A tryptophan sits in a helix of our target, a bacterial SnoaL-like domain-containing protein, with a tyrosine next to it and a glycine one turn along. The starting design, a helical minibinder of 90 residues, rests its tail against this spot and lays its helices across the surrounding surface.

Target sequence: MDSGIIDWAKFAEEWQSAWNAHDLERLLDHFHEDIVFTSPVAAGLLPKTEGYIRGKESLRAYWSKGLQHIPDLHFTVERIFAGLNILVIQYRNQKNIVVSEVLIFSDVKVREGHGTYPPDETNPAGTRP

Starting binder: GVDLDELRRDAEAILRRFARARRRRGSSLREALRAVRRMLRAFLYKYDDLDLVFAFFDIVQYYLDGRDTAAGISPELARELHDLVLILFP

Predicted starting complex, target first:
Amino acid sequence: MDSGIIDWAKFAEEWQSAWNAHDLERLLDHFHEDIVFTSPVAAGLLPKTEGYIRGKESLRAYWSKGLQHIPDLHFTVERIFAGLNILVIQYRNQKNIVVSEVLIFSDVKVREGHGTYPPDETNPAGTRP
Amino acid sequence: GVDLDELRRDAEAILRRFARARRRRGSSLREALRAVRRMLRAFLYKYDDLDLVFAFFDIVQYYLDGRDTAAGISPELARELHDLVLILFP
């Protein structure tokens, strides 16, 4: 039986728990193999990608480096917003910066993910490109 | 592949330029970071590789964690370091 129903609150709790345990495989089990992830952080660090990380293996490599370099990484989910196959997780990171992650689902797994930041000088893409 | 000695030299050139900008009377940390912004961008384009980019951030972090001869790290310096070395996840 295909579980076509996502409990959004439960997903957000699992997402937070996996990140805070630094358990990348537990997190990635919720993602499609052909996931597309975008982030202004990735755009700044890897300019030729233009911020697009394609495929679960590339995403694993990118997030693994992040966890290695941010050993105190800790996210606190403050609010979620659910739409049609879309979940927005608004959270605070270990530096007390508010961040929102937009997750788009297909077949109960994440098909697209987008990291978004306040449009100010804390945004890695800055206030202009 | 990659010439790691050249990478180190490129990273050290950025750090030397930063240190020079920080020694100028009246200079702010933000002005010093601005002074190296073009060099940093060129570095990221040149090396455009996840492992190499993070090696540079490791060098920057190590330089500032305990090898800086200046008294303590100011809050402004700590914030700008986080902008250079921290990855906001996801």

Every structure and binding outcome here is computed, with no measured affinity behind it. Each mutant is built on and compared with the working design, meaning the best one so far. Edits always refer to the binder.

## Mutant 1: Asp48Glu

Asp48Glu lengthens an acidic side chain in the loop before the binder's third helix, where the aspartate rests against target Lys48. Predicted binding is reduced. The mutant has no reliably placed complex, so contacts cannot explain the loss. Since the charge is the same, length or loop geometry may matter.

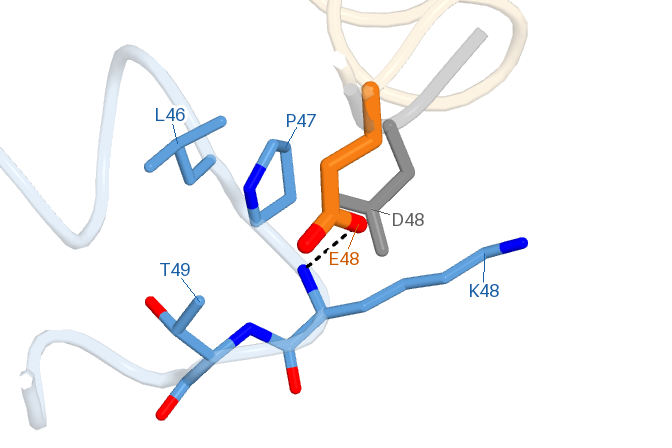
Asp48Glu, with the old side chain in gray, the new one in orange, and target Leu46, Pro47, Lys48 and Thr49 in blue. In every panel, a dashed line is a polar contact in that particular model; a bond that most other predictions lack is treated as absent in the text.

## Mutant 2: Leu50Gln + Arg79His

Leu50Gln puts a polar amide in the third helix, where leucine touches target Ala61, Tyr62 and Lys65. Arg79His changes a fourth-helix residue with no lasting target contact. The pair reduces predicted binding and leaves the binder's placement uncertain. Lost nonpolar packing at position 50 is a plausible cause, though neither edit is tested alone.

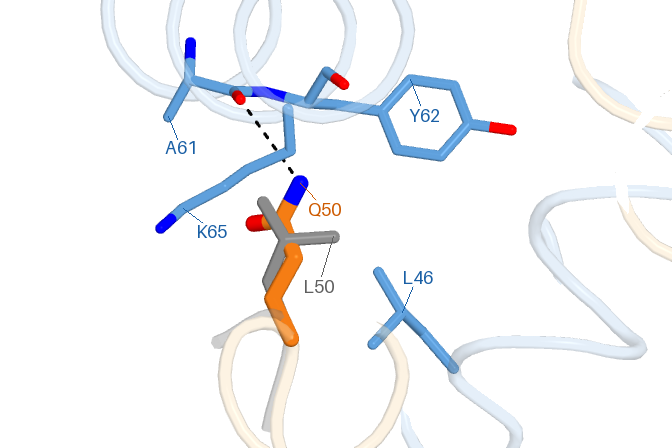
Leu50Gln beside target Ala61, Tyr62 and Lys65.

## Mutant 3: Leu44Ile

In the binder's second helix, Leu44Ile swaps a leucine lying against target Pro47 for its isomer. Predicted binding is reduced, and no dependable bound structure emerges. Isoleucine branches closer to the backbone, which may suit both the helix and the reach toward the proline less well.

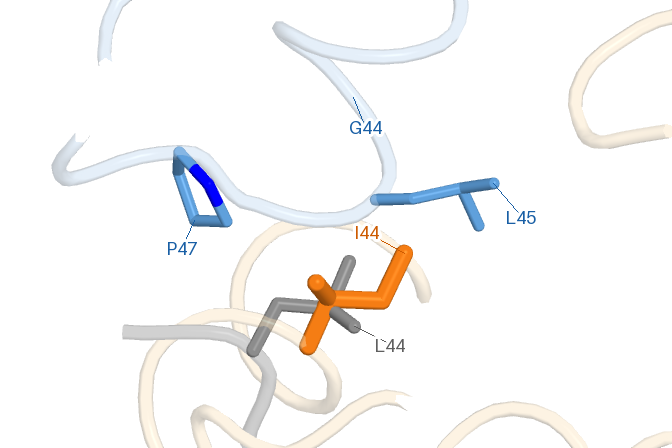
Leu44Ile with target Gly44, Leu45 and Pro47.

## Mutant 4: Leu88Asp + Pro90Gln

Leu88Asp + Pro90Gln makes the binder's tail more polar. The leucine touches target Ile97 and Tyr117, with a backbone hydrogen bond to the latter, and the proline meets target Phe37. Predicted binding is essentially unchanged.

The aspartate stays against target Tyr117 and hydrogen-bonds to Asn93, while the glutamine reaches target Trp19, Phe75 and Tyr91, hydrogen-bonding to that tyrosine. Binder Leu86 loses target Ile70. The new polar bonds may only offset the lost packing, and neither edit is kept.

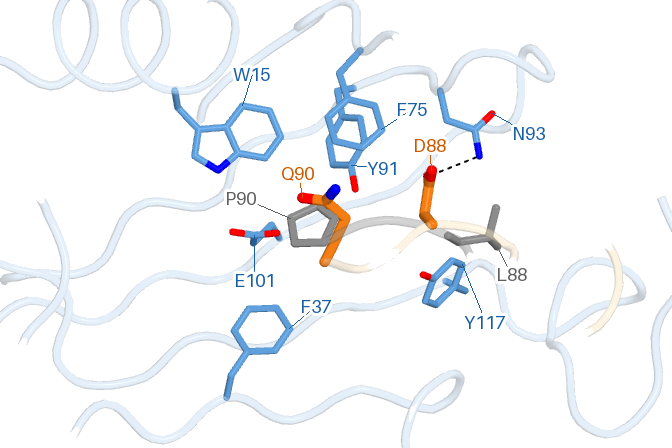
Leu88Asp + Pro90Gln among target Phe37, Phe75, Tyr91, Asn93 and Tyr117.

## Mutant 5: Phe54Ile + Arg79Pro

Phe54Ile removes a third-helix ring that spans target Leu45, Lys65 and His69, and Arg79Pro places proline in a helix away from the interface. Predicted binding stays about the same.

The isoleucine retains only target His69, and the binder shifts. Its Leu50 trades target Ala61 for Leu45, its Asp58 loses a hydrogen bond to target His69, and its Leu86 leaves target Ile70. The contacts do not explain why this costs so little.

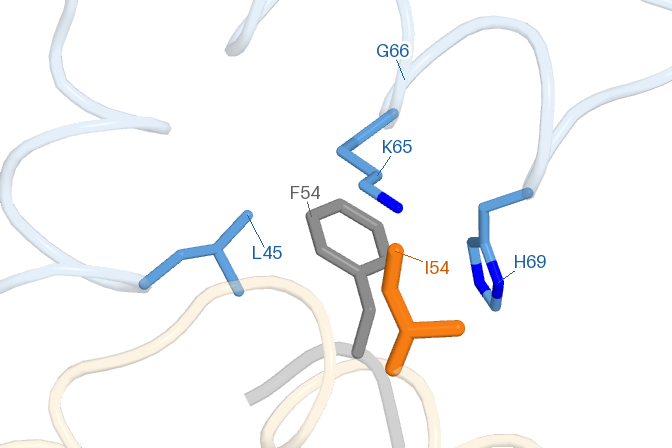
Phe54Ile near target Leu45, Lys65, Gly66 and His69.

## Mutant 6: Leu50Trp

Leu50Trp offers the largest side chain to target Ala61, Tyr62 and Lys65, the leucine's partners. The result is reduced predicted binding, without a trustworthy bound arrangement. Tryptophan is largely nonpolar too, so its bulk and rigid shape are the likelier difficulty.

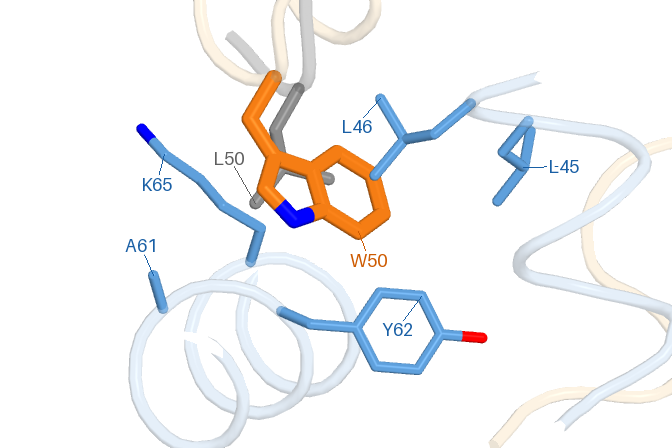
Leu50Trp with target Leu45, Leu46, Ala61, Tyr62 and Lys65.

## Mutant 7: Leu50Glu

Leu50Glu brings a negative charge to the same contact with target Ala61, Tyr62 and Lys65. Predicted binding is sharply reduced, and the binder cannot be placed with confidence. Burying a carboxylate means stripping away its water, a cost the nearby lysine may not repay.

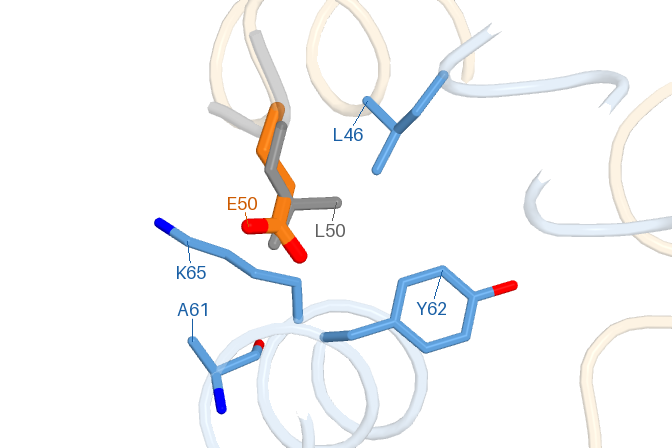
Leu50Glu beside target Ala61, Tyr62 and Lys65.

## Mutant 8: Asp48Tyr + Phe54Trp

Asp48Tyr + Phe54Trp enlarges both the loop residue on target Lys48 and the ring on target Leu45, Lys65 and His69. A large reduction in predicted binding follows. Crowding is a reasonable guess, but there is no reliable complex to inspect, and either edit could be responsible.

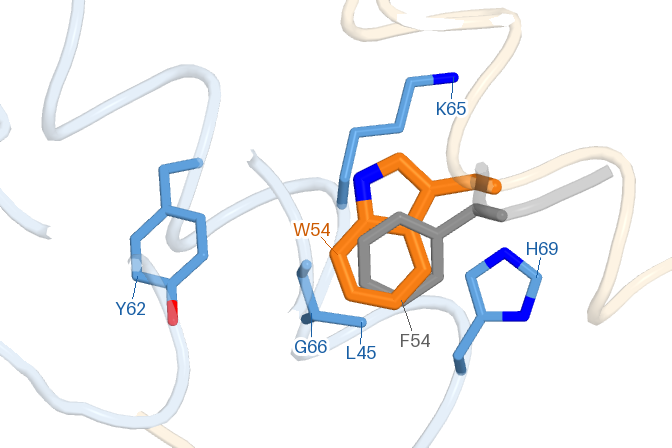
Phe54Trp among target Leu45, Tyr62, Lys65 and His69.

## Mutant 9: Leu50Glu + Leu88Asp

Leu50Glu + Leu88Asp turns two leucines into acids, one facing target Ala61, Tyr62 and Lys65, the other target Ile97 and Tyr117. Predicted binding is roughly unchanged.

The glutamate makes no lasting contact, and binder Asp51 loses its salt bridge to target Lys65. The new aspartate touches target Tyr117 and Ala125 and hydrogen-bonds to Asn123 and the Ala125 backbone. Binder Val53, Phe54 and Pro90 gain contacts with target Lys65, Tyr62 and Ser39, respectively.

Because Leu50Glu alone is so costly, Leu88Asp evidently compensates, perhaps by anchoring an arrangement that leaves the glutamate unburied. The starting sequence remains the working design.

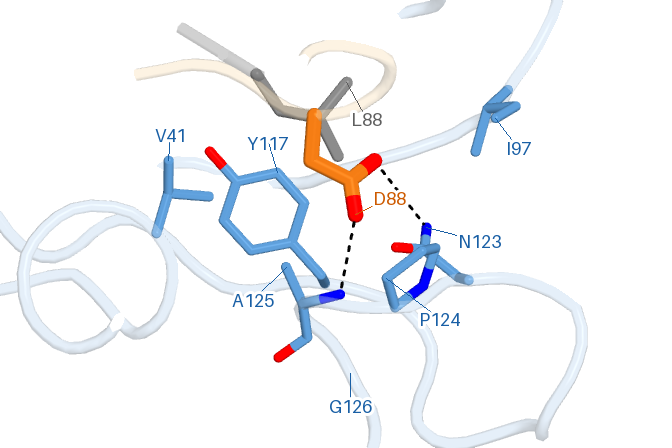
Leu88Asp near target Ile97, Tyr117, Asn123 and Ala125.

## Mutant 10: Arg79Lys + Leu86Ile

Arg79Lys + Leu86Ile makes conservative swaps in the fourth helix, where the arginine has no regular target partner and the leucine touches target Ile70. Predicted binding hardly moves. Neither new residue holds a contact, and binder Leu50, Phe54 and Pro90 lose target Ala61, Leu45 and Phe37, respectively. Those particular contacts seem dispensable here, but the edits are not kept.

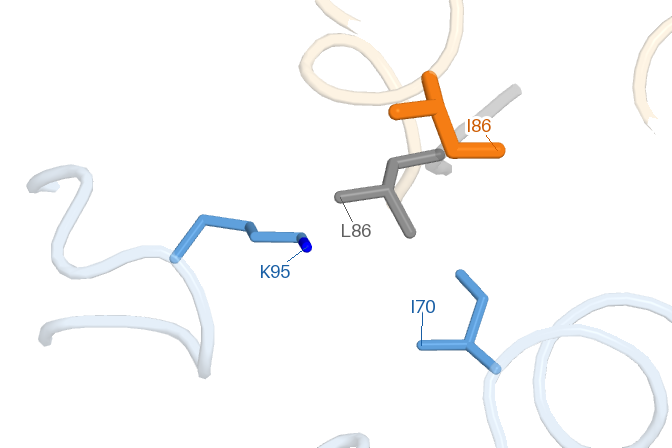
Leu86Ile with target Ile70 and Lys95.

## Mutant 11: Leu44Phe

Leu44Phe puts an aromatic ring where the second-helix leucine meets target Pro47. Predicted binding is greatly improved, and this becomes the working design.

The ring covers target Leu45 as well as Pro47. Farther away, binder Arg30 and Leu84 gain target Pro124 and binder Asp83 meets target Lys95, although binder Leu88 loses its backbone hydrogen bond. Aromatic faces pair well with proline rings, and this broader contact may help seat the whole binder in a way that leucine and isoleucine cannot.

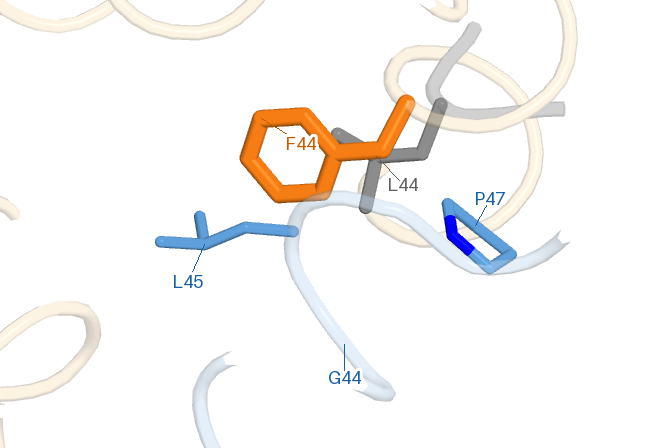
Leu44Phe with target Gly44, Leu45 and Pro47.

## Mutant 12: Arg30Tyr

Arg30Tyr replaces a second-helix arginine that now touches target Pro124 and hydrogen-bonds to the backbone of Glu121 and Asn123. The edit leaves predicted binding about the same. Tyrosine lies against target Pro124 and bonds to its backbone, apparently an even trade.

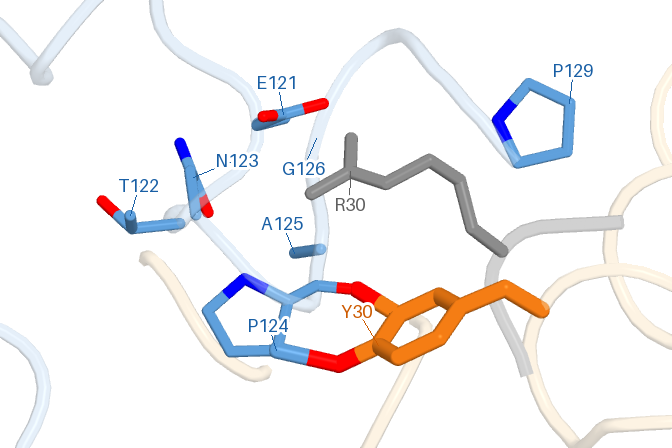
Arg30Tyr beside target Glu121, Thr122, Asn123 and Pro124.

## Mutant 13: Arg30Ala

Arg30Ala cuts the same side chain back to a methyl group, removing its reach toward target Glu121, Asn123 and Pro124. Predicted binding is effectively unchanged, although alanine has no persistent target contact. The arginine's bonds probably add little, perhaps because water serves those backbone groups just as well. The working design retains arginine.

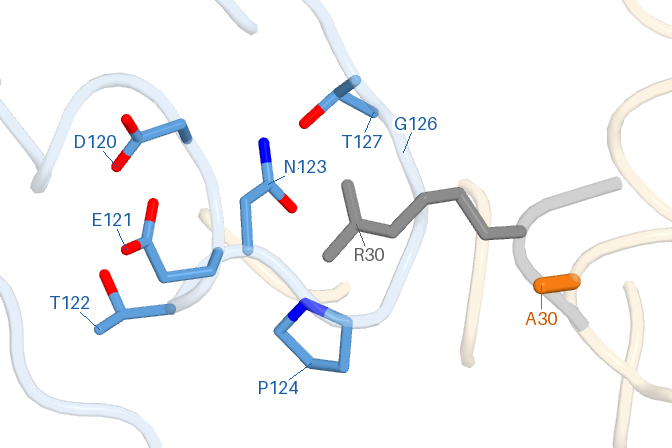
Arg30Ala beside target Glu121, Thr122, Asn123 and Pro124.

## Mutant 14: Ile87Gly + Leu88Pro

Ile87Gly + Leu88Pro alters the junction of the fourth helix and the tail. The isoleucine touches target Lys95, Ile97 and Pro124 and bonds through its backbone to Asn93, while the leucine now touches target Tyr117 and Ala125. Predicted binding is improved, and both edits carry forward.

Glycine keeps the backbone bond. Proline nestles among target Val41, Ile97, Tyr117 and Asn123, and the backbone hydrogen bond to Tyr117 returns. Binder Leu86 gains target His69, while binder Arg30 and Leu84 draw back from target Pro124. A flexible glycine followed by a rigid proline may turn the tail into place, though their separate contributions are unknown.

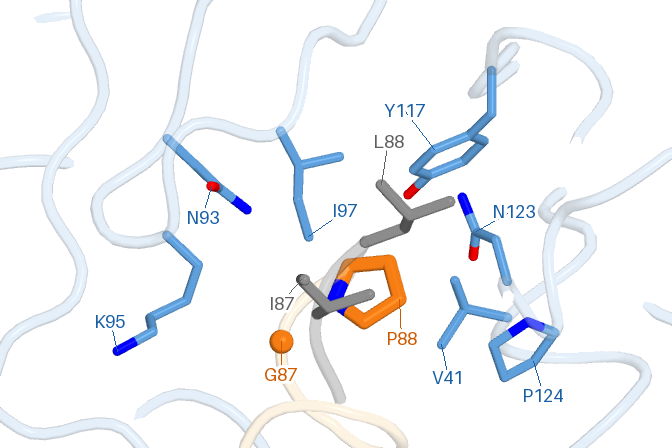
Ile87Gly + Leu88Pro among target Val41, Asn93, Ile97, Tyr117 and Asn123.

## Mutant 15: Asp48Tyr + Phe89Met

Asp48Tyr replaces the loop aspartate, which now hydrogen-bonds to the backbone of target Lys48 as well as touching it. Phe89Met replaces the tail ring surrounded by target Trp19, Tyr62, Trp63, Gly66, Ile70 and Leu73. Together they reduce predicted binding.

Tyrosine keeps the lysine contact without the hydrogen bond. Methionine touches target Val41, Leu45, Tyr62 and Gly66 but misses both tryptophans. Binder Pro88 loses target Val41 and Ile97, while binder Gly87 gains a backbone bond to target Gln94. A poorer fit in the aromatic pocket, the lost loop bond, or both could account for the result.

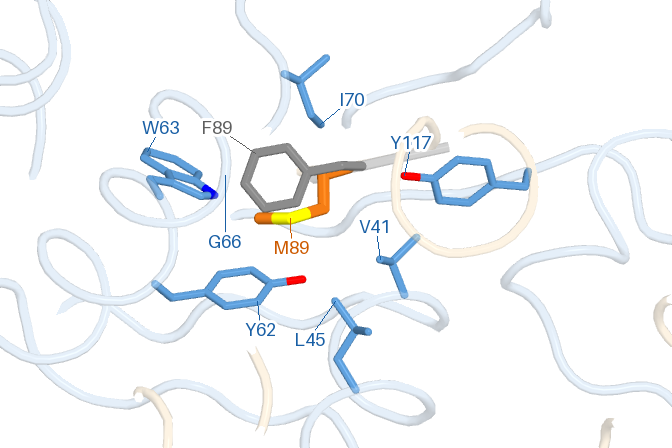
Phe89Met among target Val41, Leu45, Tyr62, Trp63, Gly66 and Ile70.

## Mutant 16: Val53Ala + Leu84Tyr

Val53Ala trims a third-helix residue resting on target Leu45, and Leu84Tyr enlarges a fourth-helix residue that only grazes target Pro124. Predicted binding improves, so both join the working design.

The tyrosine settles against target Pro124, while the alanine just brushes target Leu45 and Leu46. Binder Asp48 gains target Leu46 and Pro47, and binder Phe54 gains target Tyr62. The ring on proline may help, or the smaller alanine may let its neighbors move closer; this mutant cannot separate the two.

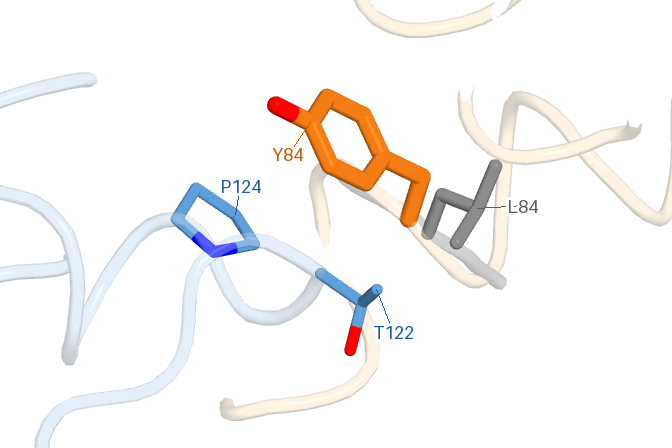
Leu84Tyr with target Thr122 and Pro124.

## What this target wants

The best design overall carries Leu44Phe + Val53Ala + Leu84Tyr + Ile87Gly + Leu88Pro. Its interface is confidently modelled, and its predicted binding is greatly improved over the start.

Final binder: GVDLDELRRDAEAILRRFARARRRRGSSLREALRAVRRMLRAFFYKYDDLDLAFAFFDIVQYYLDGRDTAAGISPELARELHDYVLGPFP

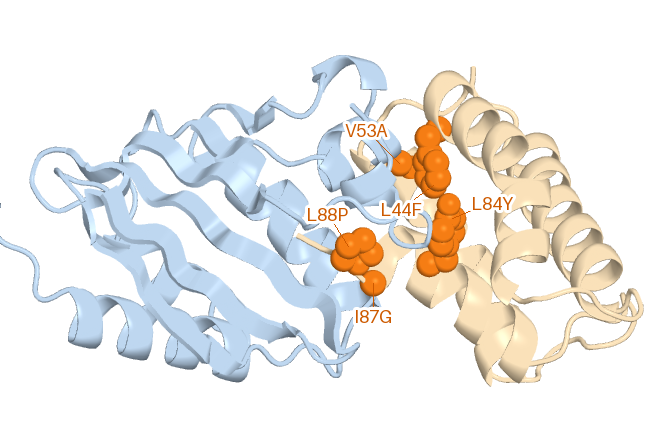
The final complex, with the target in pale blue, the binder in pale orange, and side chains that differ from the start as orange spheres.

The predictions favor rings against this target's nonpolar patches. The clearest case is phenylalanine at binder position 44, over target Leu45 and Pro47. Binder Phe89 fills the pocket around target Trp63, and binder Tyr84 covers target Pro124, though the evidence for each comes from paired edits, with Tyr84 arriving alongside a small alanine at 53. Glycine and proline at binder positions 87 and 88 are favored together, with backbone hydrogen bonds to target Asn93 and Tyr117.

In the middle of the binder, the predictions favor a short aspartate at 48 and a medium-sized nonpolar leucine at 50. Binder Asp51 and Asp58 supply polar partners for target Lys65 and His69, while positions 30 and 79 appear tolerant of change.

The edits to avoid, by these predictions, are isoleucine at 44, glutamate at 48, and tryptophan or an uncompensated glutamate at 50. Glutamine at 50, tyrosine at 48, tryptophan at 54 and methionine at 89 also deserve caution, although each appears only as half of an unfavorable pair.